Engineer: A tyrosine on the target, a bacterial DUF1801 domain-containing protein, sits on a strand facing our nanobody. Numbering runs sequentially along each chain, with no antibody scheme.

The target is: MTSDPGTVDEYIAAAPQHARTILQEIRQVVRAAAPDAEEVISYKMPTLKQHGVLIHYGAFKHHIGVFPPVAGDATLERALEPYAGPKGNLRFPMDRPIPLSLVRRIVKLRLEQNIARASEKSSRSKRKTSGRGIL

The starting nanobody is: QVQLVETGGGLVQPGGSLKLSCAASGSIFRIIIAGWYRQAPGKQRELVATMFDDGATFSEDSVKGRFTISRDNAKNTVYLQMNSLKPEDTAVYYCNALLGGDGAQEYWGQGTQVTVSS

A model of the two together, with the target as the first chain:
Amino acid sequence: MTSDPGTVDEYIAAAPQHARTILQEIRQVVRAAAPDAEEVISYKMPTLKQHGVLIHYGAFKHHIGVFPPVAGDATLERALEPYAGPKGNLRFPMDRPIPLSLVRRIVKLRLEQNIARASEKSSRSKRKTSGRGIL
Amino acid sequence: QVQLVETGGGLVQPGGSLKLSCAASGSIFRIIIAGWYRQAPGKQRELVATMFDDGATFSEDSVKGRFTISRDNAKNTVYLQMNSLKPEDTAVYYCNALLGGDGAQEYWGQGTQVTVSS
Repeated sequence: MTSDPGTVDEYIAAAPQHARTILQEIRQVVRAAAPDAEEVISYKMPTLKQHGVLIHYGAFKHHIGVFPPVAGDATLERALEPYAGPKGNLRFPMDRPIPLSLVRRIVKLRLEQNIARASEKSSRSKRKTSGRGIL
Repeated sequence: QVQLVETGGGLVQPGGSLKLSCAASGSIFRIIIAGWYRQAPGKQRELVATMFDDGATFSEDSVKGRFTISRDNAKNTVYLQMNSLKPEDTAVYYCNALLGGDGAQEYWGQGTQVTVSS
């Protein structure tokens, strides 16, 4: 991986100077919101995973991009509307404070959703394997 | 139910070209991020190219200028145009995509073999 950062530390170290502090702040917030999540690089961006993707975040020329779009919480979706592109992908301009409280809420919501999805899948697997109905 | 299906691999001579396709079947949700990865025998899987839904793309230095990622939104399909192929490009190529909708999910294809040999 001669041109790819292999770790989030390497990604941030290679980022433009103006983005480094912003990325460190976001990293602290997302790790605190999901302390058991795996931190990796995916799509050349810092990524947290726990039972699936929680968040991708990365520095673009003028903004921090955050993926995937948020669904399943109308209040959070409304708060995020000023940052959402046409398809819901989030862009936080770097020339303004990053709304770190919203970033924290995104991660917590995705963690809840991923845990719920994983629990439903596990319950279905147990019923199928045991031959007993579980209600 | 959603599947990513890669096509377009095969055997090609050095200097040749191939166009890989990755179709997201079984889903009406659009591709938010798409990536092409490759894995050569005995090596780790590596990212080759990335495309975001706003059209931004990135390519790895080893393929920059030779490989181009693109898409056709009407077909929900992502492509990798590979030109000036070299023996070191020989690998299994995997499509990866983050699809939209409720609880947006990451999917992987099964891969398509590309062999560059004289």

Analyst: That tyrosine is Y43, and the binder's I33, L47, T50 and N96 gather around it. Every structure and outcome here is a computed prediction, not a measurement.

Engineer: How does a mutant with I32→F in CDR1 and E106→P in CDR3 fare?

Analyst: It comes out behind the start in the prediction. I32 rests on target P69, and E106 forms a salt bridge with target K49. The mutant has no reliable placement, but proline cannot keep that bridge, which may contribute.

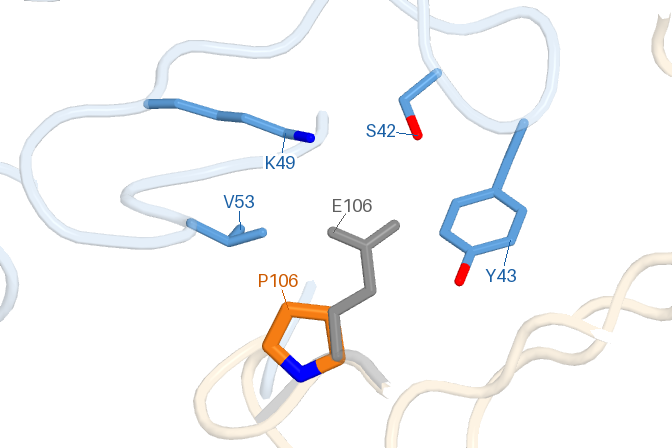
E106→P overlaid on the earlier pose near target Y43 and K49, with the old side chain gray, the new one orange and target residues blue. These views use one predicted model apiece and draw its polar contacts as dashes; the text goes by what most predictions agree on, which may be fewer bonds.

Engineer: What about I33→K in CDR1 with L98→S in CDR3?

Analyst: The pair is predicted to be deleterious. I33 lies against target Y43 and F67, and L98 against target P68. The new arrangement is uncertain, though charged or small polar side chains probably suit this hydrophobic surface poorly.

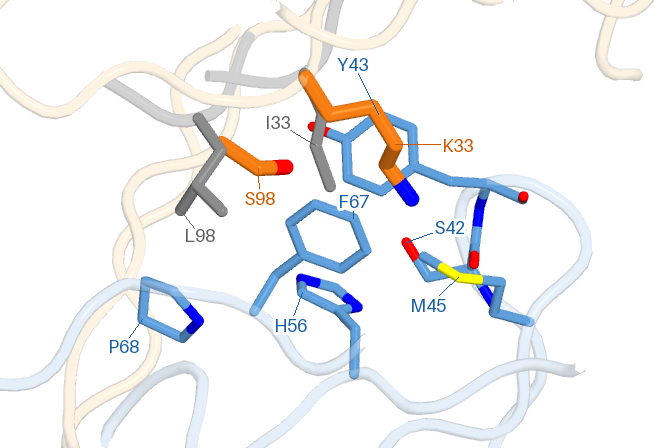
I33→K and L98→S overlaid on the earlier pose, with target Y43, F67 and P68.

Engineer: And T50→S in CDR2 with L98→D?

Analyst: This mutant is predicted to bind more weakly, and its position is unresolved. Serine lacks a methyl group where T50 meets target Y43, while aspartate would put a charge beside target P68. Either could cost nonpolar contact.

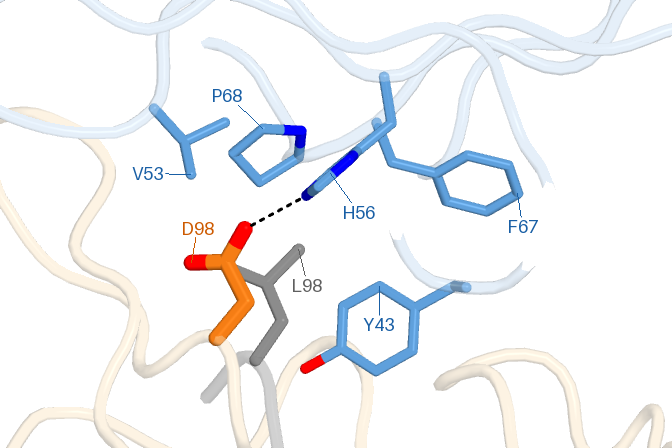
L98→D with target Y43, H56 and P68.

Engineer: Suppose we take D54→E in CDR2 and N96→W in CDR3.

Analyst: That falls behind in the prediction. D54 pairs with target R91, and N96 hydrogen-bonds to target Y43 while lying against it. Tryptophan may crowd the tyrosine, or the longer acid may misalign the salt bridge, but there is no dependable structure to check.

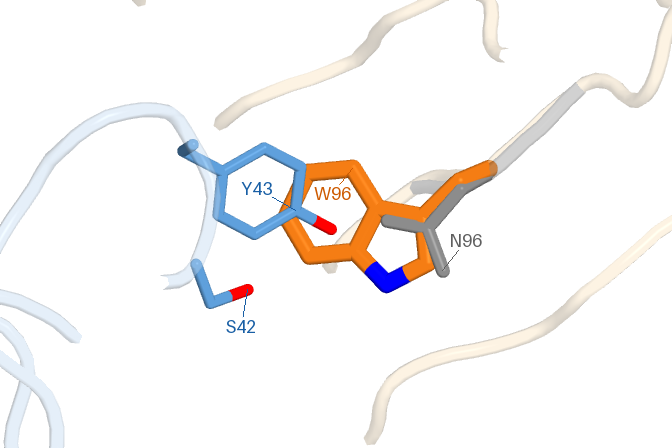
N96→W overlaid on the earlier pose beside target S42 and Y43.

Engineer: What happens with I33→W plus F52→W in CDR2?

Analyst: Predicted binding is weaker. I33 touches target Y43 and F67, and F52 sits among target M45, F60 and F67. The mutant's contacts are unclear; two indole rings may be too bulky even for an aromatic patch.

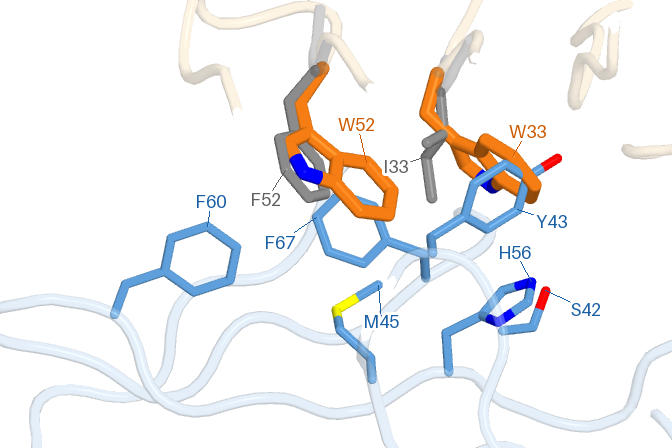
I33→W and F52→W overlaid on the earlier pose, with target Y43, M45, F60 and F67.

Engineer: How about F52→Y with N96→R?

Analyst: These substitutions are predicted to be deleterious, so the start remains the incumbent. One adds a hydroxyl at the hydrophobic patch around target F60, the other a long cation by target Y43. Both groups could be costly to bury, although no trustworthy pose emerges.

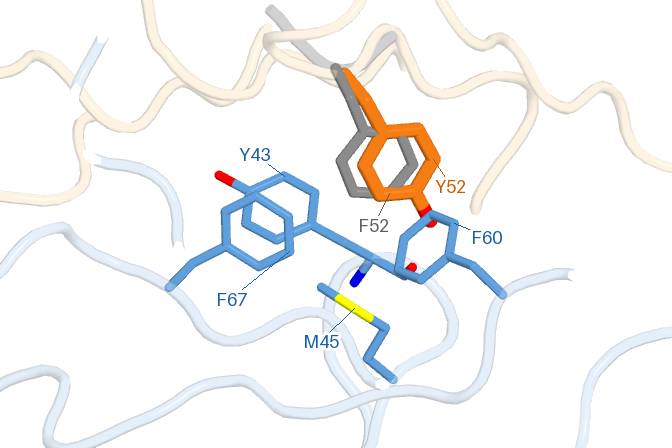
F52→Y overlaid on the earlier pose near target M45, F60 and F67.

Engineer: What do R30→Y in CDR1 and G103→N in CDR3 do?

Analyst: They come out ahead in the prediction and are carried forward. Y30 keeps R30's packing against target K87, giving up a hydrogen bond to its backbone but removing a like charge. G103 only grazes target R110 and R117, whereas N103 hydrogen-bonds to R110. Elsewhere, binder Y37 gains a hydrogen bond to the backbone of target Y43, and binder Q105 bonds to the target's N114 and V53 backbone. Less repulsion and better polar pairing may both help.

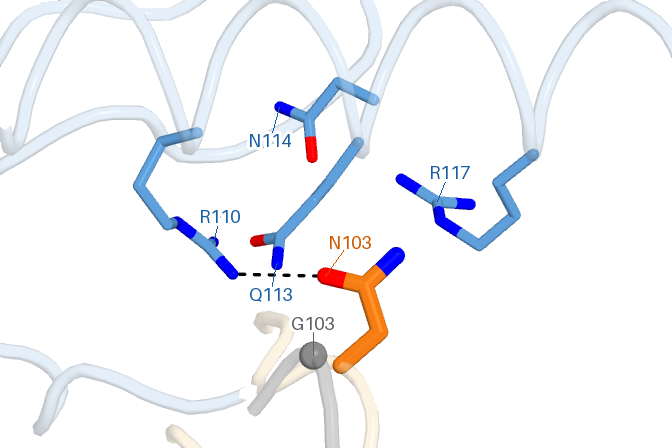
G103→N with target R110, Q113, N114 and R117.

Engineer: On that incumbent, what about A34→G in CDR1 and F58→Y in CDR2?

Analyst: The result is predicted to be neutral, and neither is kept. Glycine loses A34's faint touch on target Y43. F58 has no consistent partner in the incumbent, while Y58 hydrogen-bonds to target D4 and leans on target K44. However, binder E60 loses its salt bridge to K44, so gains and losses may cancel.

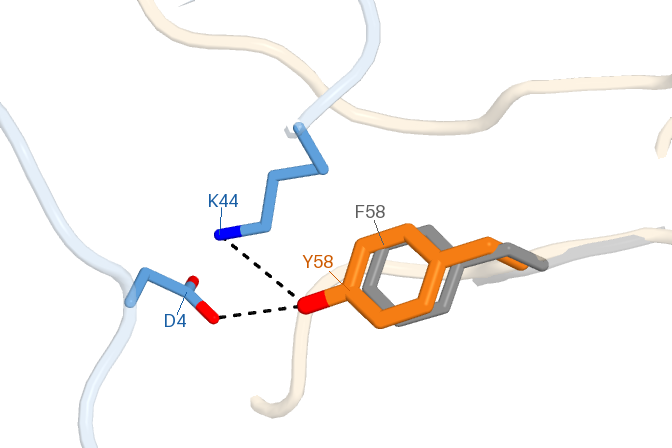
F58→Y with target D4 and K44.

Engineer: And A97→V with Q105→M, both in CDR3?

Analyst: That mutant lands far behind in the prediction, with no settled placement. A97 only brushes target Y43, but Q105 lies along target R117 and hydrogen-bonds to the target's N114 and V53 backbone. Methionine lacks the amide for such bonds, a plausible cause, though valine could also disturb the loop.

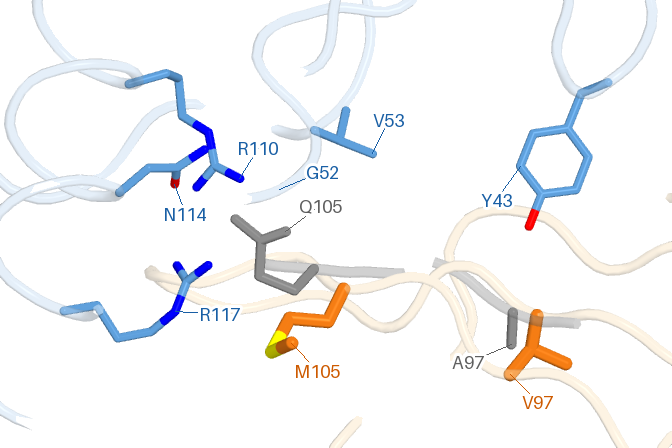
A97→V and Q105→M with target Y43, V53, N114 and R117.

Engineer: How does I32→F do alongside L98→K?

Analyst: Much weaker binding is predicted. I32 and L98 cover target P69 and P68 respectively, and the L98 backbone hydrogen-bonds to target Y43. The new contacts are unknown, but a larger ring and a charge may fit poorly over those prolines.

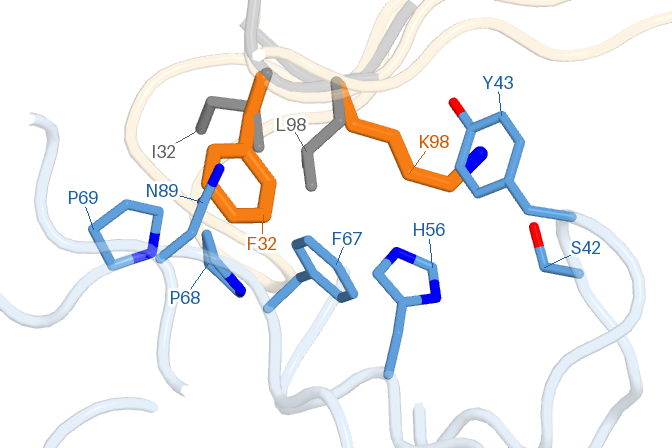
I32→F and L98→K overlaid on the earlier pose, with target Y43, P68 and P69.

Engineer: Consider F52→I and D53→E in CDR2.

Analyst: This mutant is predicted to bind more tightly and becomes the incumbent. I52 retains target F60 and F67 but lets go of M45. E53 rests against target K87 in place of D53's hydrogen bond to target N89, and binder E60 loses its bridge to target K44. These contacts do not readily explain the gain.

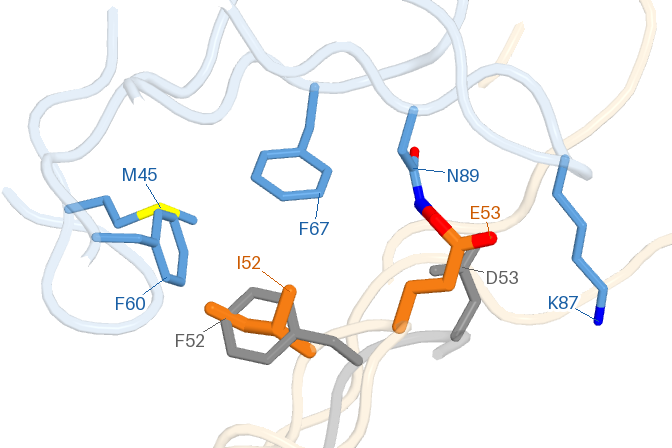
F52→I and D53→E with target M45, F60, F67, K87 and N89.

Engineer: What follows from D54→W with D102→F in CDR3?

Analyst: They are predicted to be strongly deleterious. D102 scarcely reaches target A71, but D54 forms a salt bridge with target R91 that tryptophan cannot replace. That loss is a reasonable suspect, though the mutant cannot be placed reliably.

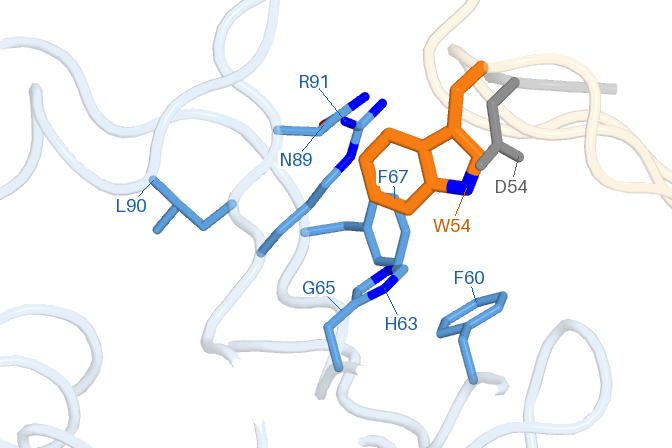
D54→W with target F60, N89 and R91.

Engineer: What if we make I52→L and E53→D?

Analyst: The mutant comes out behind in the prediction. L52 touches target F60 and F67 as I52 does, and D53 leaves target K87 to lie against and hydrogen-bond with target N89. The contacts offer no clear reason; restoring a hydrogen bond does not guarantee improvement.

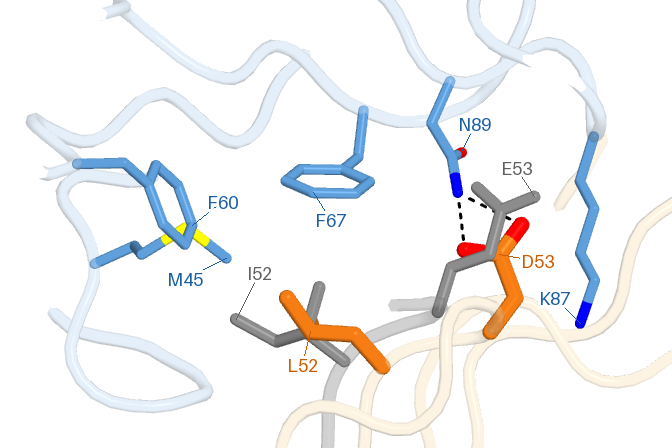
I52→L and E53→D with target F60, F67, K87 and N89.

Engineer: And G35→A in CDR1 with L98→F?

Analyst: The prediction puts it far behind. G35 sits just within reach of target Y43, while L98 meets target P68 and bonds to Y43 through its backbone. Added bulk at either position might crowd this area, but the resulting geometry is uncertain.

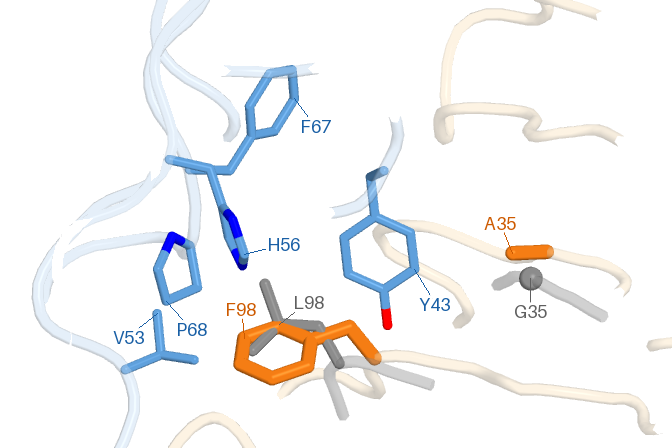
G35→A and L98→F with target Y43, H56 and P68.

Engineer: How do N96→H and L98→Y fare together?

Analyst: This mutant is predicted to bind far more weakly. H96 keeps packing and hydrogen bonding with target Y43. Y98 loses the backbone bond to Y43, but lies against target V53 and H56 as well as P68, and hydrogen-bonds to H56. The binder also shifts: its E53 moves from target K87 to a salt bridge with R91, its N103 and A104 reach target A71 and P69, and its E106 loses the bridge to target K49. The larger rings may win local contacts at the expense of overall fit.

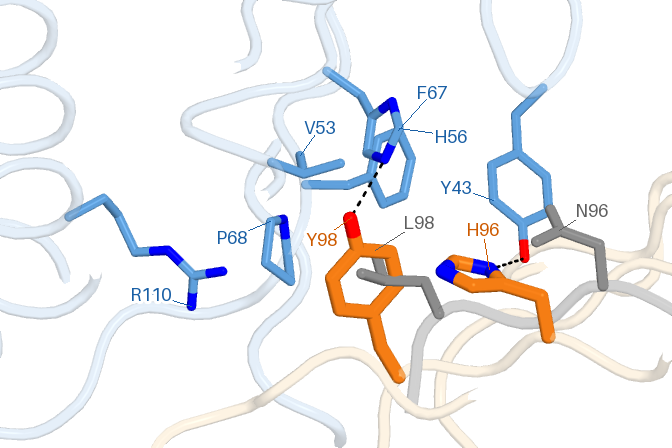
N96→H and L98→Y with target Y43, V53, H56 and P68.

Engineer: What about E53→D with Q105→S?

Analyst: That combination is predicted to be highly deleterious. In the incumbent, E53 leans on target K87 and Q105 on target R117. Shorter side chains may fail to reach those partners, though no convincing pose confirms it.

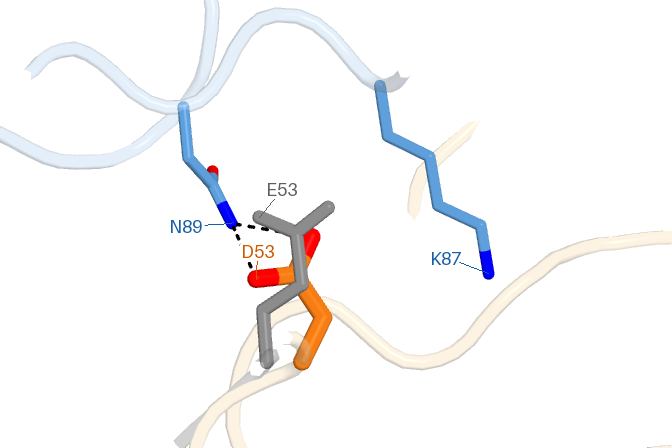
E53→D with target K87 and N89.

Engineer: And E53→N with N96→V?

Analyst: It comes out far ahead in the prediction, and both substitutions are kept. N53 preserves E53's contact with target K87 and adds a hydrogen bond to target N89. V96 still lies against target Y43 but gives up N96's hydrogen bond, while binder E106 gains one to that tyrosine. A compact nonpolar neighbour may suit the ring, but neither substitution can take the credit alone.

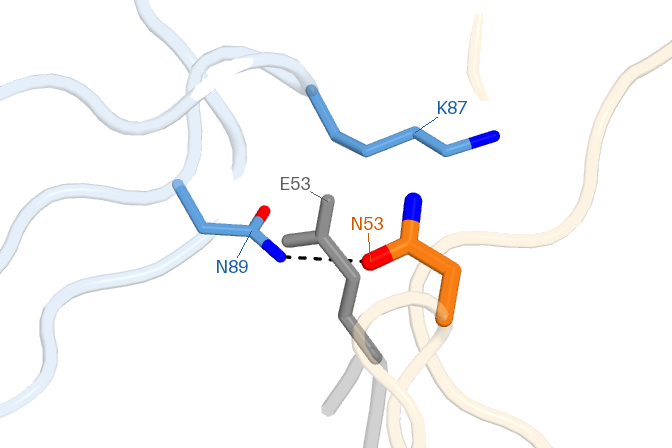
E53→N with target K87 and N89.

Engineer: What does S59→Q in CDR2 with L98→F give?

Analyst: Predicted binding is much weaker. S59 only skims target K44, whereas L98 engages target Y43 and P68. The mutant's placement is doubtful, but a second large setback involving F98 suggests that the ring fits poorly there.

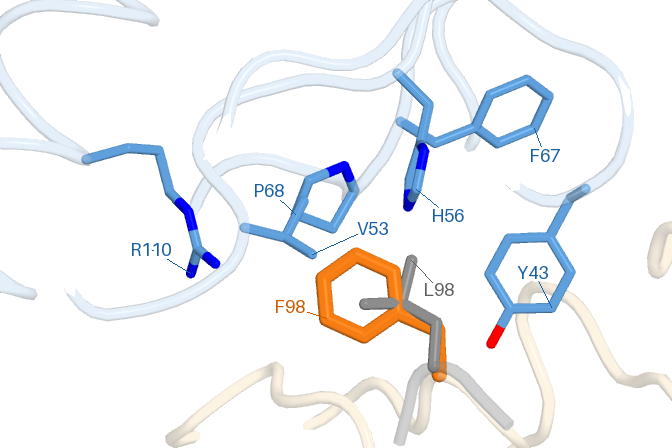
L98→F with target Y43, V53, H56 and P68.

Engineer: Which design is best overall?

Analyst: The incumbent carrying R30→Y, F52→I, D53→N, N96→V and G103→N, which is far ahead of the start in the prediction and has a confidently modelled interface.

Its sequence is: QVQLVETGGGLVQPGGSLKLSCAASGSIFYIIIAGWYRQAPGKQRELVATMINDGATFSEDSVKGRFTISRDNAKNTVYLQMNSLKPEDTAVYYCVALLGGDNAQEYWGQGTQVTVSS

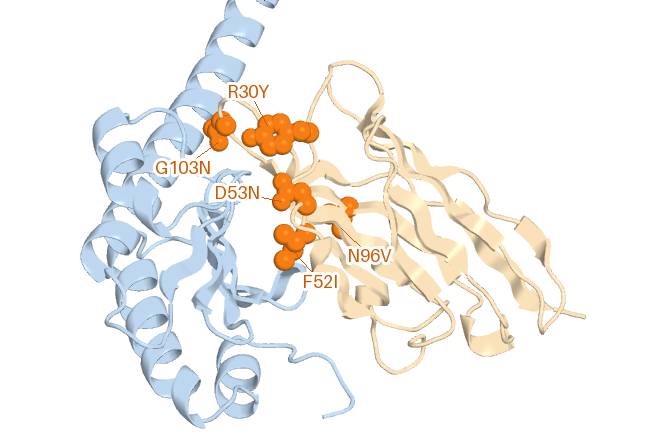
The whole final complex, with the target pale blue, the binder pale orange and side chains that differ from the start as orange spheres.

Engineer: So what does this target want from a binder?

Analyst: The predictions favor aliphatic side chains over the target's rings: binder I33 and V96 at Y43, I52 at F60 and F67, I32 at P69, and L98 at P68. Target Y43 also takes hydrogen bonds from binder Y37, E106 and the L98 backbone.

Around that core, they favor neutral amides: binder N53 by target K87 and N89, and binder N103 and Q105 along the target helix bearing R110, N114 and R117. The favored design also has an uncharged residue at binder position 30 and an acid at 106 facing target K49.

They disfavor mutants that put large rings at binder positions 32, 33, 96 or 98, add charge to the core, or replace binder D54, L98, Q105 or E106. Because the substitutions come in pairs, each single-position preference remains an inference.